# Substitutions in a minibinder against an Xcc1710-like domain-containing protein

Target, an Xcc1710-like domain-containing protein from Burkholderiaceae: MHQPGRGPRAAAPATAAARIAAGGPPRSGPDRRAARPLFRPFSTPRKTDLKLHQDPSNALNTVTGYGPDYVDINLQRHETSVIVLPGAPVVEWPVASFDALTPELFAMLLEPQPEVVVFGSGARLRFPHPRLTAQLTAQRVGVETMDFQAACRTYNILMAEGRKVAAALLIER

Starting minibinder: EEYDFEEYGFDEEEEEEYAEQLEMYIERLKREIKELERSDEKDGELKEYRLENLRYRLRSIEEMREEFEEYVERRRRRRRR

Predicted structure:
């Protein structure tokens, strides 16, 4: 019994997010400057609204799979901790254990100016000490803490809703 | 399997603040679930996917709160001793 990654079908969460993100009609050119609102007020998100935000040549970063020690972003595997943004390349997050987290590591998430950070704390839900996230909260950046599986799913949901989200995904070795 | 809140080094005010943050987060998740349940979302698969994720998150936070409450209780007993 060596294949735990086939349980819930990592594709199921990624497939739902992919349907939300990838079904939109093409738009010309790359993402425009931030003048287009990345955050849209949703009372009830609709599939067509979500599909119309991006063209296929500028597909948003989507979690397409995950397991105990990896995450696949747009079918590309990452085996170390990452910061995931919808419209920017995946960024290495240079930390390999929860106990090694520092305020400076969380402060890296300020640069993309997200409205919300989804922090995946690894295999278990573990809240970071408030001192670690203080720089984010001082700038009114929300921090949503959850385990790795929920973080991948929540990132896809928020990204597909057009929210300005950054996922900080801890992968422990 | 238990969290080692001992390593956090909470003082008493930090314990109270942490407990309040957990409760606020739990209440917000409960509200999000109720709002989604009441929504007229016609895509049943999308609605269920989002509900399953929110309920998973709520259960995880509630388990964390229980573990934290047990930690605080053990710490109080050590001081009263």
């Amino acid at each position: 019994m060596h294949q735990p990654g086939r349980g819930p079908r990592a594709a199921a969460p990624a497939t739902a997010a992919a349907r939300i993100a990838a079904g939109g009609p093409p738009r010309s050119g790359p993402d425009r400057r931030a003048a287009r609102p990345l955050f849209r007020p949703f009372s009830t998100p609709r599939k067509t609204d979500l599909k119309l935000h991006q063209d296929p040549s500028n597909a948003l970063n989507t979690v397409t799979g995950y397991g105990p020690d990896y995450v696949d972003i747009n079918l590309q595997r990452h085996e170390t901790s990452v910061i995931v943004l919808p419209g920017a390349p995946v960024v290495e997050w240079p930390v390999a254990s929860f106990d090694a987290l520092t305020p400076e590591l969380f402060a890296m998430l300020l640069e993309p100016q997200p409205e919300v950070v989804v922090f995946g704390s690894g295999a278990r839900l573990r809240f970071p000490h408030p001192r670690l996230t203080a720089q984010l909260t001082a700038q009114r950046v929300g921090v949503e803490t959850m385990d790795f599986q929920a973080a991948c799913r929540t990132y896809n949901i928020l990204m597909a809703e057009g929210r300005k989200v950054a996922a900080a995904l801890l992968i422990e070795r | 399997e238990e969290y080692d809140f001992e390593e956090y080094g909470f003082d008493e005010e930090e314990e109270e603040e942490y407990a309040e943050q957990l409760e606020m987060y739990i209440e917000r998740l409960k509200r999000e679930i109720k709002e989604l349940e009441r929504s007229d979302e016609k895509d049943g698969e999308l609605k269920e996917y989002r509900l399953e994720n929110l309920r998973y998150r709520l259960r995880s936070i509630e388990e964390m709160r229980e573990e934290f409450e047990e930690y605080v209780e053990r710490r109080r007993r050590r001081r009263r001793r």

All structures and binding outcomes described here were predicted by computation rather than measured.

## The binder's loops and first helix

D43Q was predicted to be harmless, and the starting design remained the template. Neither aspartate nor glutamine at this binder loop position made a lasting contact with the target, although binder Glu2 came to rest against target Arg124.

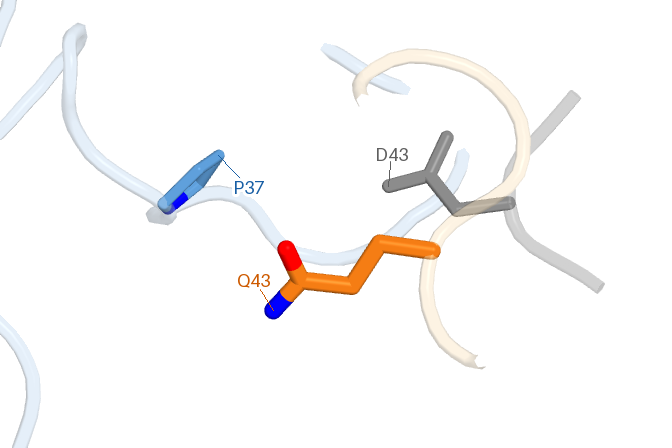
D43Q with target Pro37, the old binder superposed on the new pose; in the close-ups, the old side chain is gray, the new one orange and target residues blue. Only one of the repeated predictions is pictured each time, with dashes for its possible hydrogen bonds; some don't hold up in repeat predictions, and the text doesn't count them.

Y25E, in the first helix, left predicted binding about the same and was not kept. Binder Tyr25 had packed against target Phe127 and hydrogen-bonded to Glu144 and the Thr145 backbone. Glutamate retained only the packing, while binder Arg28 gained packing against Glu144 and binder Glu32 approached that like-charged residue. The tyrosine's hydrogen bonds therefore appeared dispensable.

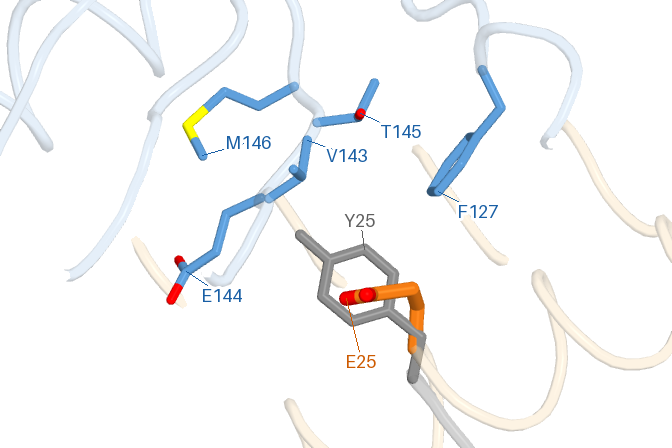
Y25E with target Phe127 and Val143 through Met146.

Y3H performed on a par with the template in silico and was set aside. In the N-terminal loop, binder Tyr3 had lain along target Arg124, Leu125 and Arg126 and hydrogen-bonded to the Leu125 backbone. The smaller histidine touched only Arg126. The pose shifted and binder Tyr49 reached target Ala21, which may have offset the loss.

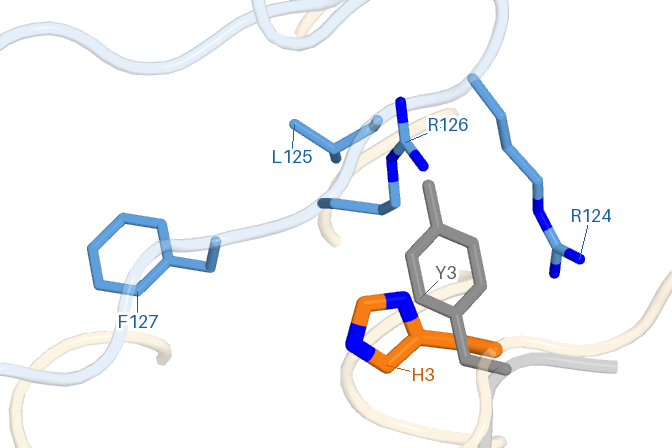
Y3H with target Arg124 through Phe127, the old binder superposed on the new pose.

## Around target His129 and Thr154

Together, F10Y and N53D were predicted to diminish binding sharply and were rejected. No reliable pose emerged for this variant. In the template, binder Phe10, in a loop, only grazed target His129, whereas Asn53, in the second helix, packed against target Arg153 and hydrogen-bonded to Thr154. Aspartate lacks the amide donor of asparagine and is costly to bury, a plausible cause, but neither substitution was tested alone.

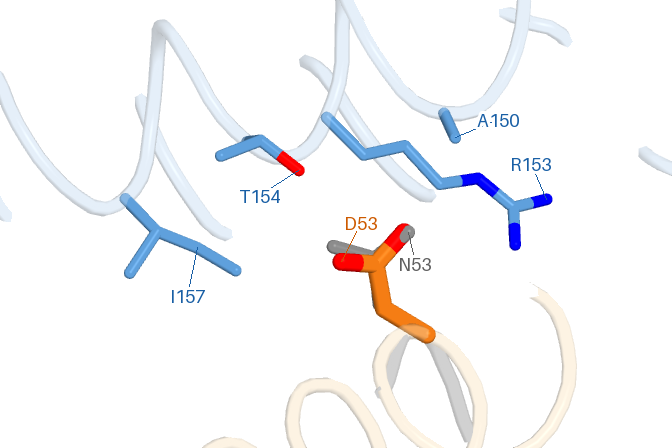
N53D with target Ala150, Arg153, Thr154 and Ile157, the variant superposed on the template's pose.

E14D was predicted to be neutral, leaving the template unchanged. Binder Glu14, in the first helix, had packed against target His129 and formed a salt bridge with Arg131. The shorter aspartate lost the bridge and scarcely reached the histidine, suggesting that these contacts contributed little.

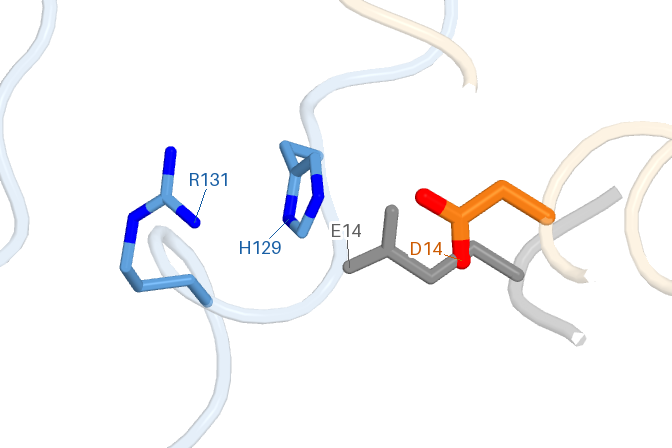
E14D with target His129 and Arg131.

At the same position, E14F neither outperformed nor underperformed the template in silico, and it too was dropped. Phenylalanine preserved the packing against target His129 but could not form the salt bridge. The pose moved, and binder Tyr3 left target Arg124. The Arg131 bridge again seemed optional.

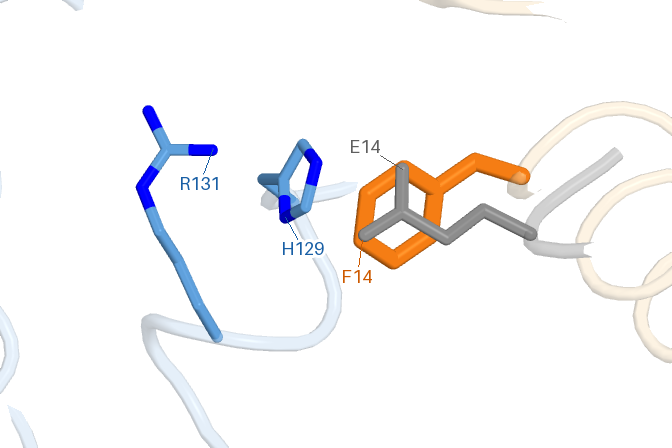
E14F with target His129 and Arg131.

## Around target Glu144 and Glu161

The variant combining Y25L and R57N underperformed severely in silico and was discarded. Leucine removed the hydroxyl with which binder Tyr25 bonded to target Glu144 and Thr145. In the second helix, asparagine replaced Arg57, which had formed a salt bridge with Glu144 and packed against Met146 and Ala150. Losing both links to Glu144 may have been too costly, but without a dependable pose or separate tests the cause remained uncertain.

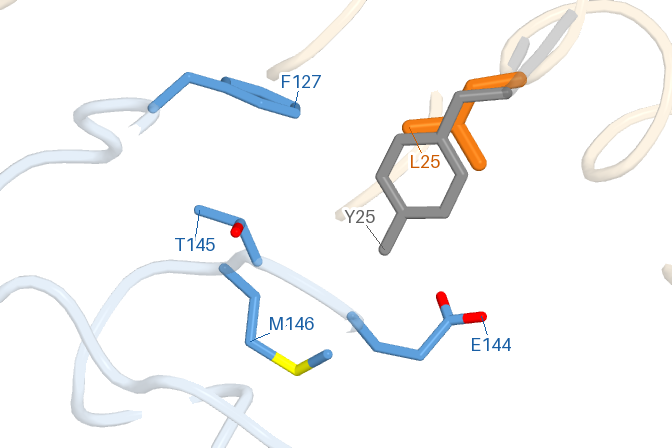
Y25L with target Phe127, Glu144, Thr145 and Met146, the variant superposed on the template's pose.

Pairing Y25E with R50Y was predicted to be very harmful, so the template stood. In a shifted pose, binder Glu25 still packed against target Phe127 but lay near the like charge of Glu144. In the second helix, Tyr50 kept the arginine's packing against target Ile157 and lost its salt bridge to Glu161. Because Y25E alone had been tolerated, the penalty probably arose from R50Y or from the combination.

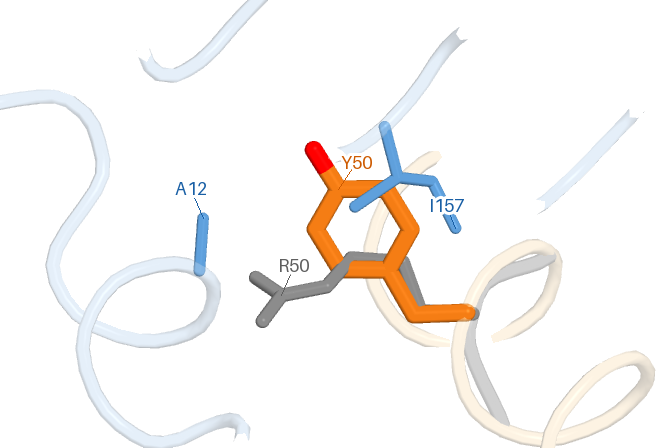
R50Y with target Ala12 and Ile157, the old binder superposed on the new pose.

D11N with R50K was predicted to boost binding, and this variant became the template. Binder loop position 11 had no persistent target contact before or after. Lys50, like arginine, offered an aliphatic stem to target Ile157 and a positive tip to Glu161. The pose shifted, and binder Tyr3 lost its packing against target Arg126. These contacts did not explain the gain, which could not be assigned to either substitution.

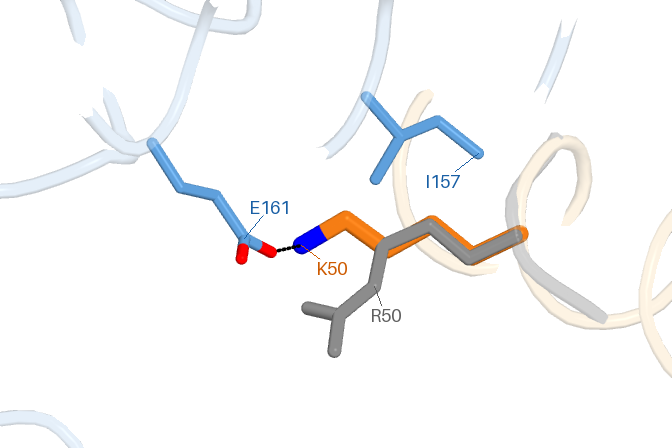
R50K with target Ile157 and Glu161, the old binder superposed on the new pose.

On the new template, R57S had little effect on predicted binding and was not adopted. Serine gave up the salt bridge to target Glu144 and only brushed Leu125, Met146 and Ala150. As the pose adjusted, binder Tyr3 packed against target Arg126, Tyr8 packed against Phe98, and Glu14 made a backbone hydrogen bond with His129. These gains may have compensated, and the result argued against blaming the Y25L and R57N outcome solely on the missing arginine.

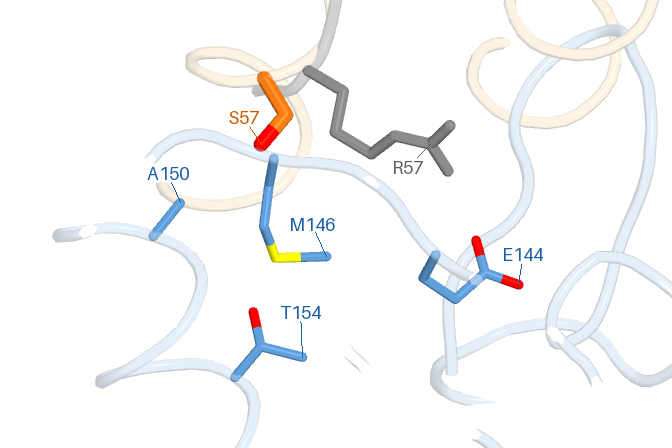
R57S with target Glu144, Met146, Ala150 and Thr154.

## The start of the binder's second helix

A large drop in binding was predicted for Y49R, which was rejected. Binder Tyr49 had packed against target Arg153 and Ile157, whereas arginine found no stable partner and the pose changed. An aromatic ring suits both the flat face of an arginine and the nonpolar isoleucine. The substitution probably traded that fit for repulsion from Arg153.

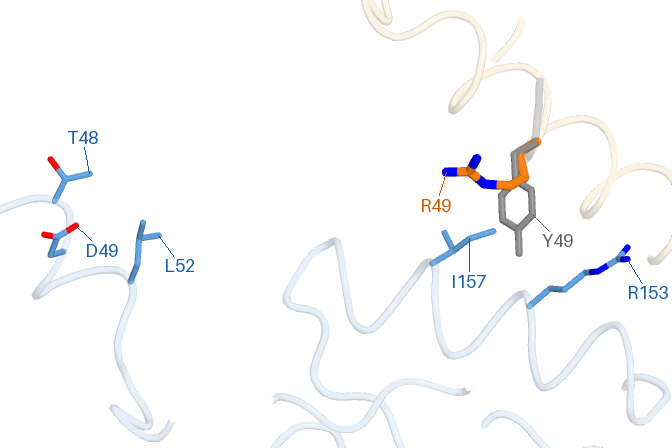
Y49R with target Thr48, Asp49, Leu52, Arg153 and Ile157.

E45R strongly outperformed the template in silico and replaced it. Neither residue at binder position 45 held a steady contact with the target. However, the pose shifted, bringing binder Tyr3 against target Arg126, Tyr8 against Phe98 and Tyr18 against Pro128. The effect was presumably indirect, perhaps through the charge balance of this glutamate-rich binder. The Tyr3 and Tyr8 contacts had also appeared with R57S, so they alone were unlikely to account for it.

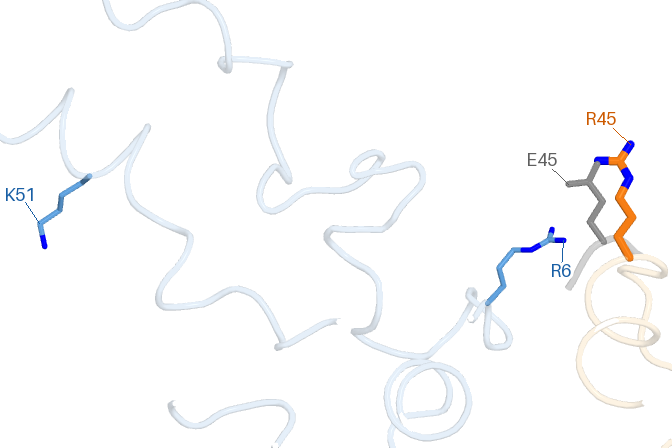
E45R with target Arg6 and Lys51.

## The target loop around Leu125 and Phe127

M64L was predicted to be harmless but brought no advantage and was not retained. In the binder's second helix, leucine packed against target Leu125, Arg126 and Phe127 just as methionine had, suggesting that either hydrophobic side chain suited this patch. With a shift in pose, binder Tyr18 lost its packing against target Pro128 and His129, and Ser60 left Leu125, at no evident cost.

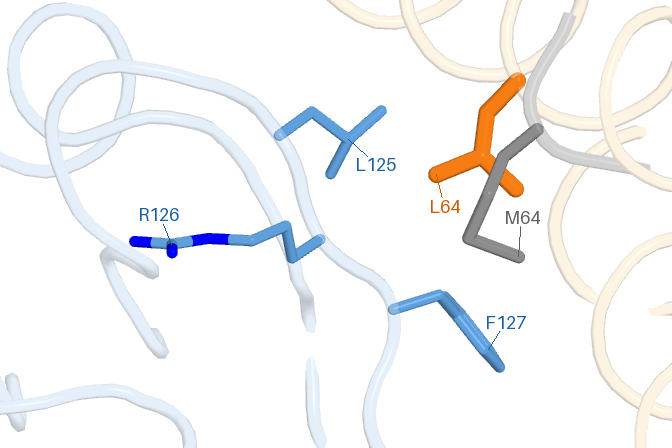
M64L with target Leu125, Arg126 and Phe127.

Y8E and E32D together fell far short of the template in silico and were discarded. Binder Tyr8, in the N-terminal loop, had packed against target Phe98 and His129 and hydrogen-bonded to the Phe127 backbone. Glutamate lost these contacts and lay near the negative target Asp99. In the first helix, Asp32 withdrew from the unfavorable approach that Glu32 had made to target Glu144. The pose shifted, and binder Tyr3 and Tyr18 lost their hydrogen bonds to the target backbone. Y8E was the likelier cause, although it was not isolated.

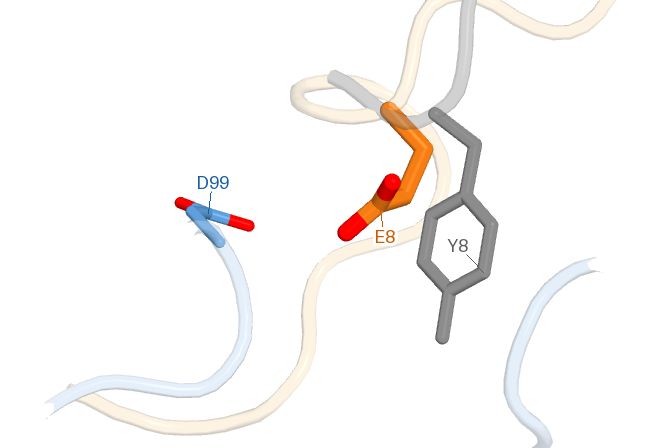
Y8E with target Asp99, the old binder superposed on the new pose.

S60K was predicted to diminish binding greatly and was not carried forward. Binder Ser60, in the second helix, had packed against target Leu125. Lysine made only glancing contact with Leu125 and Asp147 and formed no salt bridge. The binder moved, costing Tyr18 its packing against target Pro128 and His129 and Asn53 its hydrogen bond to Arg153. A long, charged side chain probably did not fit this position.

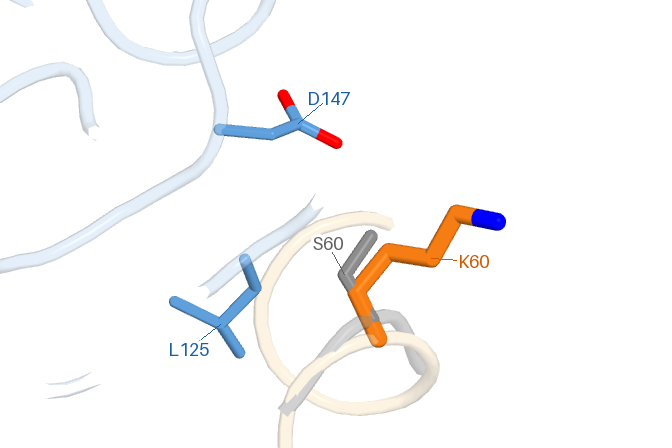
S60K with target Leu125 and Asp147, the old binder superposed on the new pose.

## The interface as a whole

The best design carried D11N, E45R and R50K. It far outperformed the starting design in silico, and its interface was predicted with confidence.

Final minibinder: EEYDFEEYGFNEEEEEEYAEQLEMYIERLKREIKELERSDEKDGRLKEYKLENLRYRLRSIEEMREEFEEYVERRRRRRRR

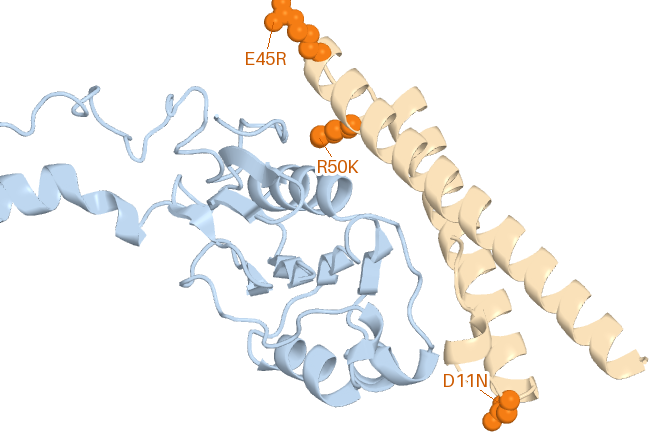
The final complex, with the target pale blue, the binder pale orange and side chains that differ from the start as orange spheres.

The predictions favored aromatic and hydrophobic cover for the target loop from Leu125 to Pro130. Binder Tyr3, Tyr8 and Tyr18 combined packing with hydrogen bonds to its backbone, while Leu22, Tyr25, Ile61 and Met64 gathered around Phe127. Position 60 appeared to need a small side chain, and position 64 accepted methionine or leucine. Tyr18, Leu22 and Ile61 were never varied, so their importance rested on modelled contacts alone, as did that of binder Tyr56 at target Asp147, Gln149 and Ala150.

Along the target helix from Arg153 to Glu161, the predictions favored an aromatic residue at binder position 49, a long positive side chain at 50 and, less certainly, a neutral amide at 53. Outside the direct contacts, they preferred arginine to glutamate at 45. Positions 3, 14, 25, 43 and 57 tolerated the single substitutions tried, so not every hydrogen bond or salt bridge appeared necessary.

The clearest choices to avoid were arginine at binder position 49 and lysine at 60. With less certainty, because they came from paired substitutions, the predictions also disfavored an acid at binder position 8 or 53, giving up the salt bridge to target Glu161, and removing the Tyr25 and Arg57 links to target Glu144 together.